Mutating a minibinder against dihydrofolate reductase

The target was bacterial dihydrofolate reductase, with this sequence: MPEVVIIAAVAKNRVIGKDNQLIWNIPEDMAHFKALTAGHTVIMGRKTWESLPPRFRPLPGRRNIVISRQAEYPVPGAELADSLDHALTLAASTATVFIIGGEQIYRQAMPLADRLEITEVDLEPEGDAWFPEIHAIDWQIAQKNTPSSQSGTGFSFLSYRRQR

The starting binder had this sequence: MSLTRDEFDDLYVAFHKMLRRAKASKARFKKMDEVYDSGDAEALIDLFEEENKEEKKKHPGDLAYDSYENYVKYYRNKLEERKRKAQ

Predicted complex (target, then binder):
């Protein structure tokens, strides 16, 4: 079975978006995301797939798996799965998979995840999509990095490992 | 020196997100694509800044356009820093 990693940018109040869009733009986080996911399999919901610009859909240099209940939903250059379990079966021979959103996919993946790679964003914006609560009983912070923000929005990179 | 390919692509992705949030016309997306295809980083930064400035006027309470403004400043500073080092 692959190692399941959730990667997400999450505000202090757990908001991850509004109207199917990110509320912040952090260049350092974009670079971080690309560095961690490059060469790996990424699993996403249909709405996250649709949020990608057409010229960068699928995400370059990564195996893209898109979850949709629509049996013939077109995903040119990617693979379609009808569930998270189906997506993980498609990726069974892969060492590591990254769950990249959205809200419903994060919620479904949380019980299955081995690691969390969280960018904690120093904002408390209004939103309509939330990341699941990270319970300290279940999750241990293995690493925390707080780079200087050059874009004006503060953030930290937090790596979590599942408590055993 | 210009932006790297990765930085140029990241700039495009952010610009695309802004236009999507703005529910921009197909013509505005086409203009962005034309400038991106030219490979001119300064031109893409300039267009992004111009487009975001107009959307910010239309949406004074929407902090996302402040975030895009900061994103534009970030890449303009990188470009200017690299120009100085190449001089």
């Amino acid at each position: 079975m692959p190692e399941v990693v959730i990667i997400a940018a999450v505000a202090k109040n757990r908001v991850i978006g509004k109207d199917n869009q990110l509320i912040w733009n952090i260049p350092e986080d974009m670079a971080h995301f690309k560095a961690l996911t490059a060469g790996h399999t990424v699993i996403m919901g249909r709405k996250t797939w649709e949020s990608l610009p057409p010229r960068f859909r699928p995400l370059p240099g990564r195996r893209n798996i898109v979850i949709s209940r629509q049996a013939e939903y077109p995903v040119p250059g990617a693979e379609l799965a009808d569930s998270l379990d189906h997506a993980l079966t498609l990726a069974a021979s892969t060492a590591t998979v990254f769950i990249i959103g959205g809200e419903q996919i994060y919620r479904q993946a949380m019980p299955l995840a081995d690691r969390l790679e969280i960018t904690e964003v120093d904002l408390e914006p209004e939103g309509d999509a939330w990341f699941p609560e990270i319970h300290a009983i279940d999750w241990q912070i293995a690493q925390k990095n707080t780079p200087s923000s050059q874009s004006g929005t503060g953030f930290s990179f937090l790596s979590y490992r599942r408590q055993r | 020196m210009s932006l790297t390919r990765d930085e140029f692509d990241d700039l495009y992705v952010a610009f695309h997100k802004m236009l999507r949030r703005a529910k921009a016309s197909k013509a505005r997306f086409k203009k962005m694509d034309e400038v991106y295809d030219s490979g001119d980083a300064e031109a893409l930064i300039d267009l992004f800044e111009e487009e975001n400035k107009e959307e910010k006027k239309k949406h004074p309470g929407d902090l996302a356009y402040d975030s895009y403004e900061n994103y534009v400043k970030y890449y303009r500073n990188k470009l200017e820093e690299r120009k100085r080092k190449a001089q």

All structures and binding changes described here were predicted by computation, and none was observed in an experiment.

The first mutant carried Asp37Trp in helix 2 of the binder, where the aspartate had formed a salt bridge with the target's Arg55. On this prediction, the mutation would make binding far weaker. The complex could not be modelled reliably, but replacing a charge partner of arginine with a bulky neutral ring was a plausible cause.

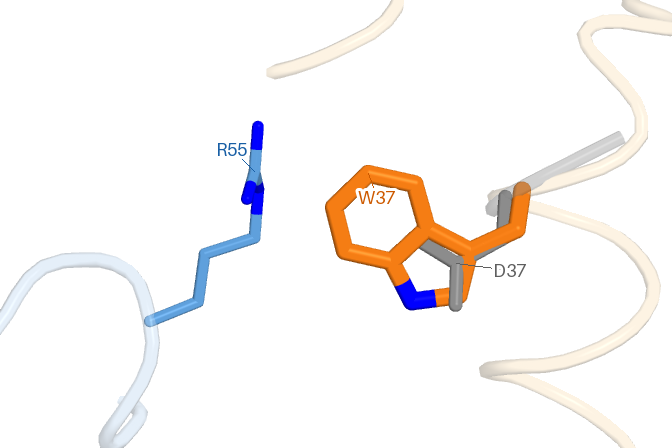
Asp37Trp beside target Arg55, with the old side chain gray, the new one orange and target residues blue. In every panel, a dashed line is a polar contact in that particular model; the discussion ignores those that don't recur across predictions.

Next came Asp10Asn and Val13Phe in helix 1, with Ser67Thr in helix 4. Asp10 had contacted target Met30 and paired with Lys34, Val13 had rested on target Pro53 and Phe56, and Ser67 had hydrogen-bonded to target Asn25. The mutant was predicted to perform on a par with the parent sequence, the best design so far. Phe13 reached further, to target Met30 and Leu59, and Thr67 added contact with Trp24, but Asn10 lost the salt bridge. Gains and losses may have cancelled.

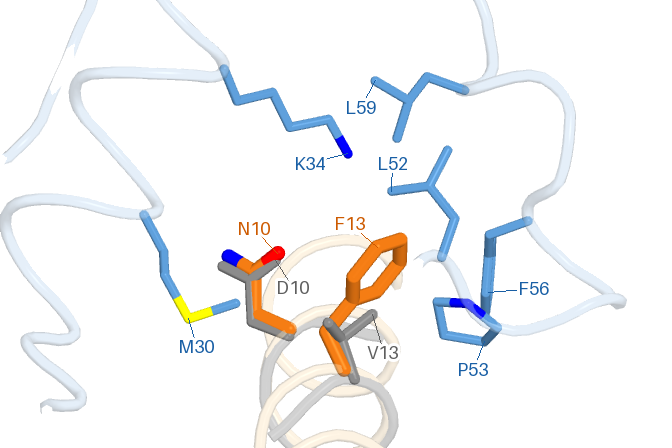
Val13Phe and Asp10Asn among target Met30, Lys34, Pro53, Phe56 and Leu59.

Tyr65Phe removed a hydroxyl from a helix 4 residue with no lasting target contact. Applied to the parent sequence, it was computed to be binding-neutral and was not kept. The phenylalanine also stayed clear of the target, which probably explained the indifference.

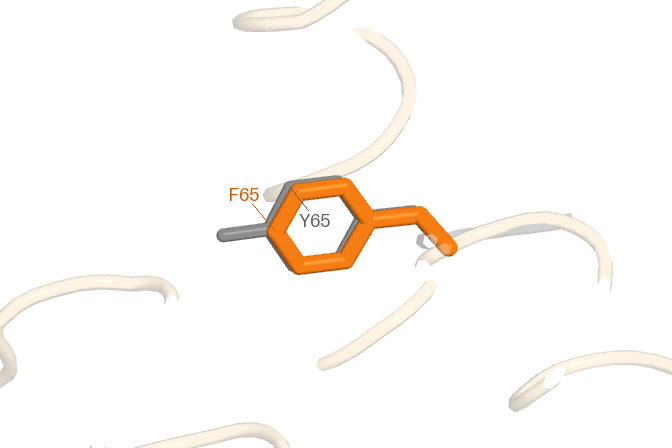
Tyr65Phe, with no target residue near enough to draw.

Lys17Tyr and Arg21Val in helix 1 were combined with Tyr74Lys in helix 4. Lys17 had only grazed the target, Arg21 had lain against its Gln21, and Tyr74 against its Pro27 and Gln150. Carrying these mutations, the binder was expected to bind far worse than the parent sequence. Tyr17 reached target Pro53 and Val21 made a backbone hydrogen bond to Gln21, but binder positions 74 and 75 both left Pro27, and binder Asp6 lost its salt bridge with Lys34. Uncovering the proline may have contributed, since aromatic faces suit its ring well.

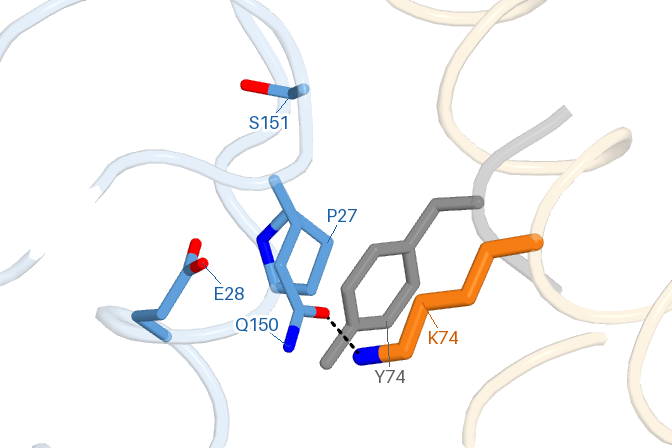
Tyr74Lys near target Pro27, Glu28, Gln150 and Ser151.

Another mutant joined Val13Phe, Lys17Asn and Arg21Leu. Val13 had touched target Pro53 and Phe56, Lys17 had brushed Leu22, Asn25 and Met30, and Arg21 had contacted Gln21. Predicted affinity improved, and this became the parent sequence. Phe13 spread across the target's Met30, Leu52, Pro53, Phe56 and Leu59, while Asn17 and Leu21 made only glancing contact and binder Arg20 gained a hydrogen bond to Gln21. Better filling of that hydrophobic patch was a likely contributor, though Phe13 was never tested alone and its earlier combination had been neutral.

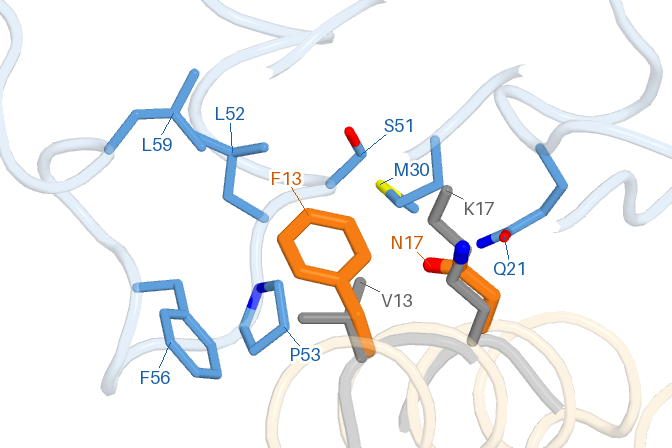
Val13Phe and Lys17Asn with target Gln21, Met30, Ser51, Leu52, Pro53, Phe56 and Leu59.

Tyr12Trp enlarged a helix 1 residue that had nestled against target Pro53, Arg55 and Phe56 and hydrogen-bonded to Arg55. Versus the parent sequence, it bound far worse in the model. Tryptophan kept the same neighbors but lost the hydrogen bond, and binder Phe13 drew away from Leu52 and Leu59. The site seemed to need tyrosine's hydroxyl, its smaller ring, or both.

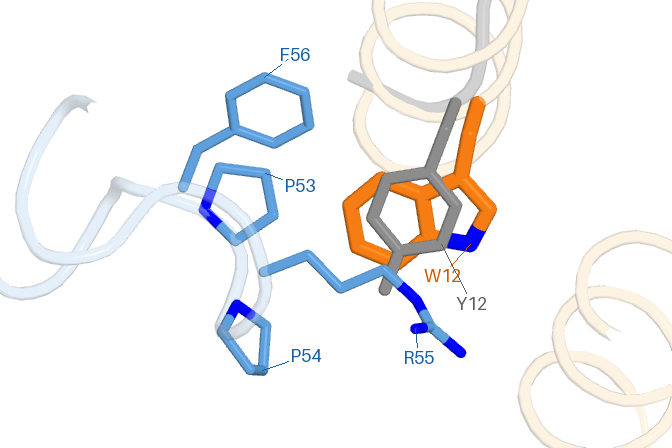
Tyr12Trp against target Pro53, Pro54, Arg55 and Phe56.

Ser67Asn altered a residue that had hydrogen-bonded to the backbone of target Asn25. The prediction was that binding would be no different, so the serine stayed. Asparagine preserved that bond and added contact with target Trp24 and a hydrogen bond to Thr153, while binder Arg20 lost its bond to Asn20. Extra hydrogen bonds often yield little, because polar groups must give up water to form them.

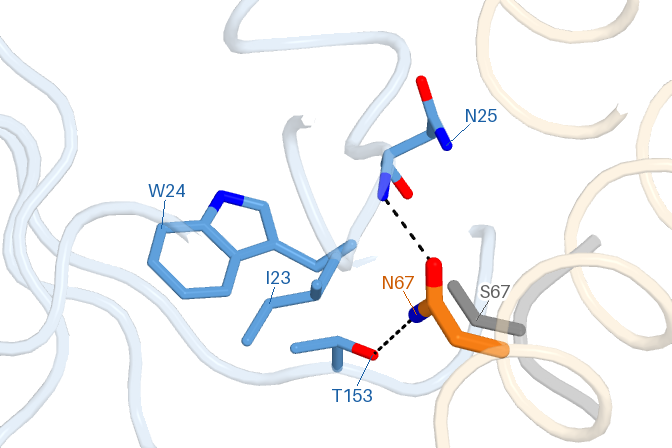
Ser67Asn near target Ile23, Trp24, Asn25 and Thr153.

Tyr12Arg, Phe13Tyr and Arg20Val all fell in helix 1. Tyr12 had engaged target Pro53, Arg55 and Phe56, Phe13 had filled the hydrophobic patch, and Arg20 had hydrogen-bonded to target Asn20 and Gln21. In the calculation, this form performed far worse than the parent sequence. No dependable binding geometry emerged. A positive charge near target Arg55 or a hydroxyl in the greasy patch could have been responsible, but the effects could not be separated.

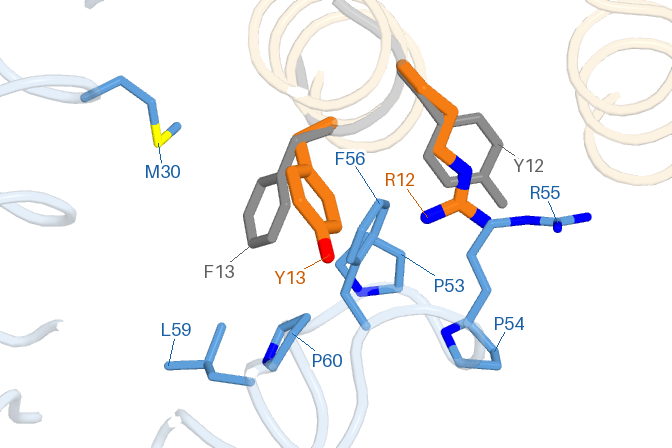
Phe13Tyr and Tyr12Arg laid onto the parent's pose, near target Met30, Pro53, Arg55, Phe56 and Leu59.

Ala14Gly removed a methyl group from helix 1 that had only skimmed target Asn25. Applied to the parent sequence, it was predicted to favor binding and was carried forward. Glycine itself added no contact, but binder Asn17 now hydrogen-bonded to Asn25, Tyr71 reached target Ile26, and Tyr74 reached Ser151. Although glycine usually destabilizes a helix, here it may have made room for neighboring residues to settle against the target.

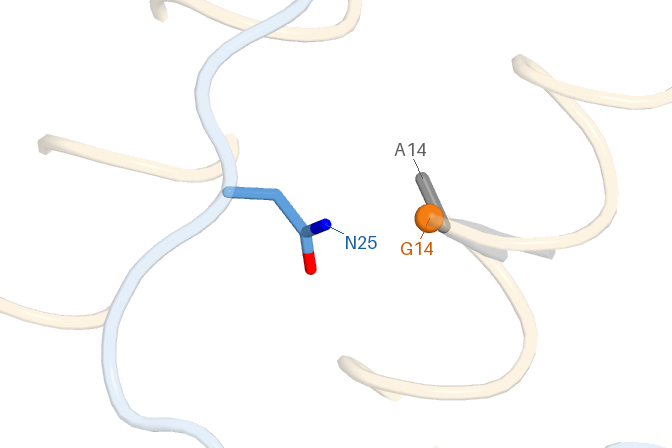
Ala14Gly beside target Asn25.

Arg20Leu replaced a side chain that had hydrogen-bonded to target Gln21 and the Asn20 backbone while lying against Gln21 and Ser51. With it, the binder was expected to bind like the parent sequence, which was retained. Leucine kept the packing without the hydrogen bonds, suggesting that those bonds contributed little on balance.

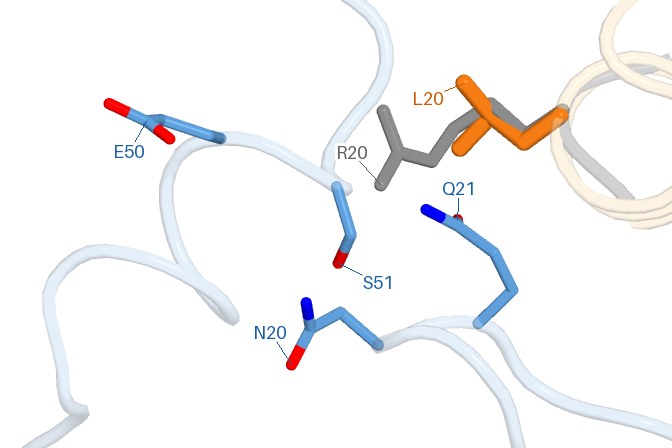
Arg20Leu near target Asn20, Gln21, Glu50 and Ser51.

Phe13Trp was tried with Lys23Asn, in a binder loop, and Tyr36Lys, in helix 2. Phe13 had occupied the hydrophobic patch, Lys23 had paired with target Asp19, and Tyr36 had leaned on target Arg55. Computed affinity was greatly reduced, and the binder's placement became too uncertain to assign contacts. Tryptophan may have overfilled the patch, Asn23 could not form a salt bridge, and Lys36 may have repelled Arg55.

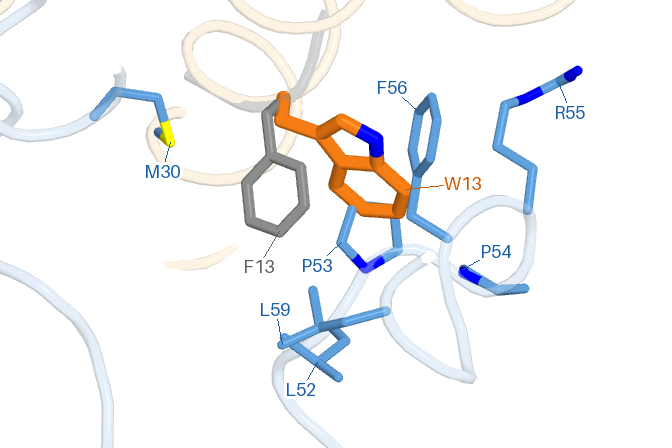
Phe13Trp laid onto the parent's pose, near target Met30, Leu52, Pro53, Phe56 and Leu59.

Asp10Met came with Ala64Glu and Tyr75Gly, both in helix 4. Asp10 had touched target Met30 and paired with Lys34, Ala64 had contacted target Ile23, and Tyr75 had covered target Pro27. Versus the parent sequence, the mutant was predicted to bind worse. Met10 reached Pro27 and Glu64 stayed on Ile23, but the salt bridge vanished and Gly75 made no lasting contact. The methionine's new packing apparently did not repay these losses.

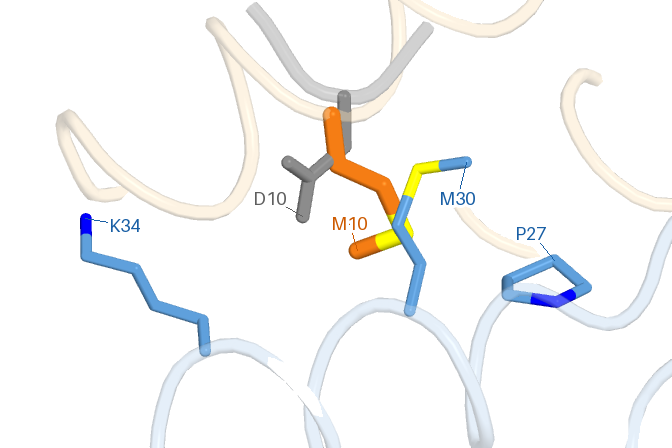
Asp10Met near target Pro27, Met30 and Lys34.

The next mutant combined Asn17Gly, Arg20Lys and Ser67Pro. Asn17 and Ser67 had hydrogen-bonded to target Asn25, and Arg20 to target Asn20 and Gln21. By the model's estimate, these mutations would make binding far weaker. All those bonds disappeared, with Gly17 and Lys20 scarcely reaching the target, although Pro67 still touched Trp24. Since leucine had been tolerated at position 20, likelier causes were lost packing there, the lost bonds to Asn25, or proline distorting helix 4.

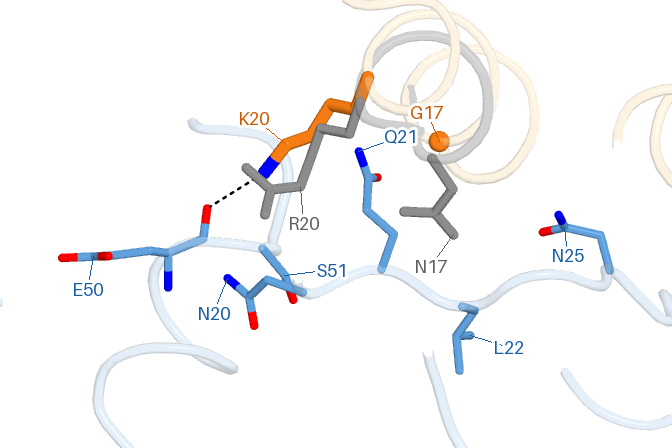
Arg20Lys and Asn17Gly near target Asn20, Gln21, Asn25 and Ser51.

Asp9Trp and Asp10Gln in helix 1 accompanied Tyr36Glu. Asp9 had rested against target Phe56, Asp10 had engaged Met30 and Lys34, and Tyr36 had flanked Arg55. This form's predicted performance was far worse than that of the parent sequence. Trp9 added contact with target Pro60 and Glu36 paired with Arg55, but Gln10 lost Lys34, and binder Tyr12, Asn17 and Arg20 each lost a hydrogen bond. The new contacts seemed to come at the price of disturbing helix 1.

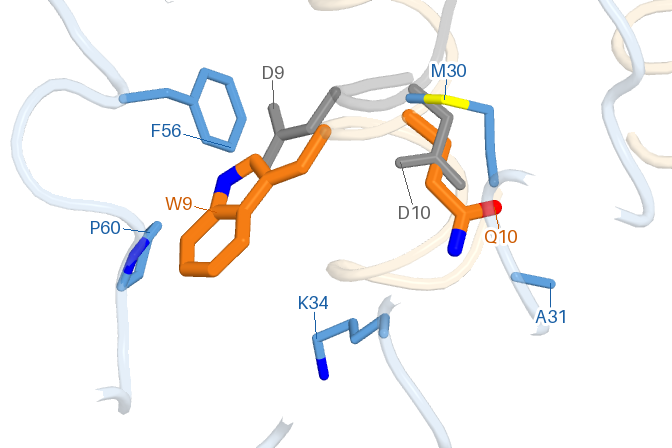
Asp10Gln and Asp9Trp near target Met30, Lys34, Phe56 and Pro60.

Asp10Glu, His16Val and Leu21Thr changed helix 1 residues that had contacted, respectively, the target's Met30 and Lys34, its Pro53, and its Gln21. Applied to the parent sequence, they strongly disfavored binding in the prediction. Val16 kept Pro53 and Thr21 hydrogen-bonded to Gln21, but Glu10 touched Met30 and Ala31 without pairing with Lys34. Binder Tyr12 also left Pro53, and Asn17 lost its bond to Asn25. Valine and threonine both sit poorly in helices, which may have added to the cost.

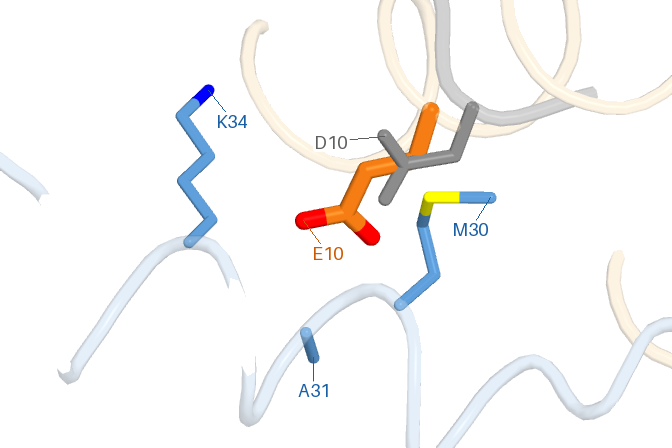
Asp10Glu beside target Met30, Ala31 and Lys34.

Asp10Glu was then paired with Asp33Glu, in helix 2, and Ala64Val. Asp10 and Asp33 had formed salt bridges with target Lys34 and Arg55, respectively, and Ala64 had touched Ile23. Carrying these mutations, the binder was computed to bind worse than the parent sequence. Glu33 kept its bridge, but Glu10 again missed Lys34, Val64 only brushed Ile23, and binder Tyr12, Asn17 and Arg20 lost hydrogen bonds. At position 10, length appeared to matter as well as charge.

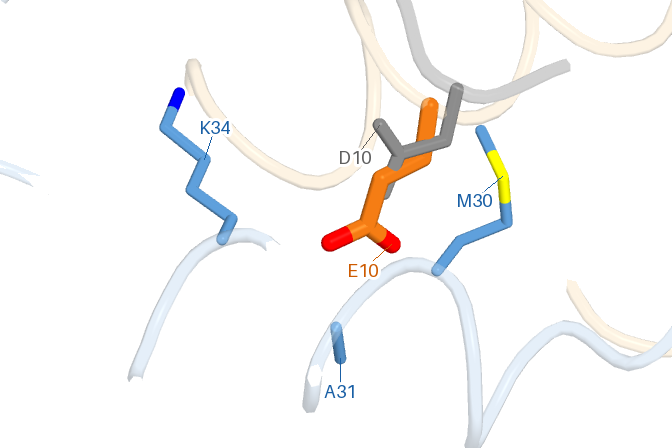
Asp10Glu in this mutant, with target Met30, Ala31 and Lys34.

Leu21Arg was combined with Tyr68Phe and Tyr71Phe in helix 4. Leu21 had touched target Gln21, Tyr68 had hydrogen-bonded to Asn25 and the Leu22 backbone, and Tyr71 had lain across Asn25, Ile26 and Pro27. Predicted affinity was essentially unchanged, and the parent sequence stood. Phe71 traded Ile26 for target Met30, Phe68 lost its hydrogen bonds, and Arg21 approached the like-charged target Lys18. A packing gain could have been hidden by those drawbacks.

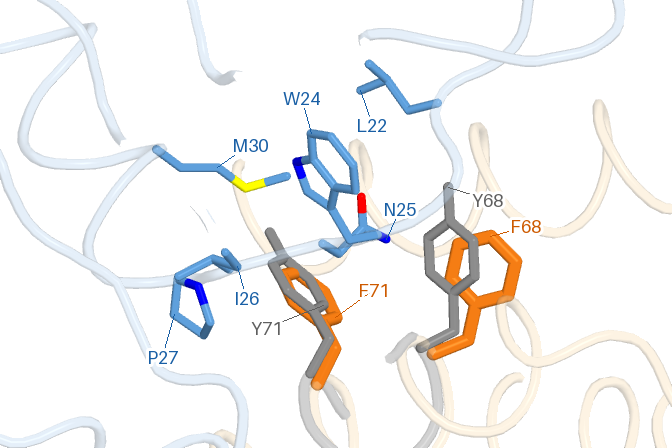
Tyr71Phe and Tyr68Phe near target Leu22, Asn25, Ile26, Pro27 and Met30.

Tyr65Phe, Ser67Asn and Tyr71Phe were brought together in helix 4. Tyr65 had made no lasting contact, Ser67 had engaged target Trp24 and the Asn25 backbone, and Tyr71 had covered Asn25, Ile26 and Pro27. Versus the parent sequence, this mutant was predicted to bind better, and it was kept. Phe71 again reached Met30, Asn67 hydrogen-bonded to the target's Ile23 backbone, and binder Tyr68 gained contact with Ile23, while Phe65 stayed clear. Tyr65Phe and Ser67Asn had each been neutral alone in earlier parents, so the gain might have come from Phe71 or from the combination.

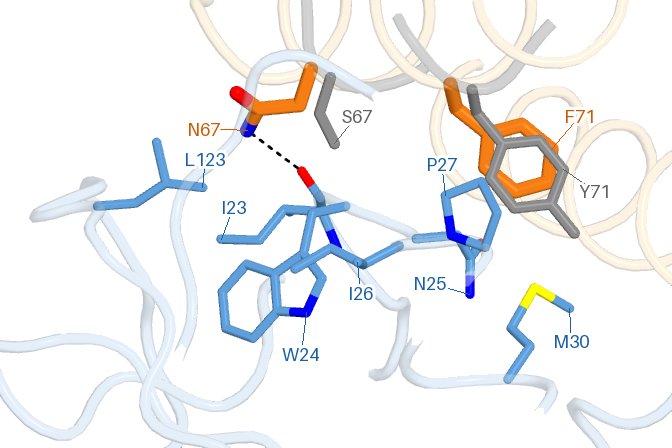
Tyr71Phe and Ser67Asn near target Ile23, Trp24, Asn25, Pro27 and Met30.

This was the best design overall, carrying Val13Phe, Ala14Gly, Lys17Asn, Arg21Leu, Tyr65Phe, Ser67Asn and Tyr71Phe. Its interface was modelled with confidence, and it was predicted to bind far better than the starting binder.

Its sequence was: MSLTRDEFDDLYFGFHNMLRLAKASKARFKKMDEVYDSGDAEALIDLFEEENKEEKKKHPGDLAFDNYENFVKYYRNKLEERKRKAQ

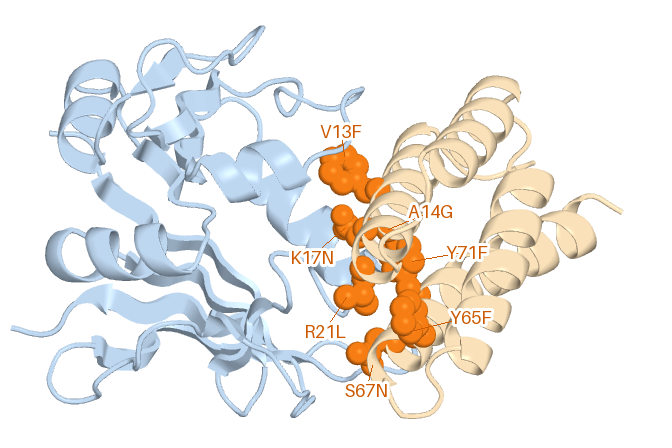
The whole final complex, with the target pale blue, the binder pale orange and the mutated side chains as orange spheres.

In helix 1 of the binder, the predictions favored phenylalanine at position 13, filling the patch formed by target Met30, Leu52, Pro53, Phe56 and Leu59. They also favored tyrosine at 12, hydrogen-bonded to target Arg55, and glycine at 14, which appeared to let Asn17 reach target Asn25. Position 20 accepted either arginine or leucine against target Gln21 and Ser51.

The target's positive charges were best met by acidic residues: binder Asp33 and Asp37 at Arg55, with Tyr36 alongside, and Asp6 and Asp10 at Lys34. In helix 4, the favored design placed Ala64 against target Ile23, hydrogen-bonding Asn67 and Tyr68 along the loop from Leu22 to Asn25, and aromatic rings at 71, 74 and 75 around Pro27.

The clearest substitutions to avoid were tryptophan at binder positions 12 and 37, each predicted to be very costly alone. Combined mutants argued more tentatively against going larger than phenylalanine at 13, replacing Asp10, placing positive charge near target Arg55, putting proline at 67, or stripping the aromatic rings from target Pro27.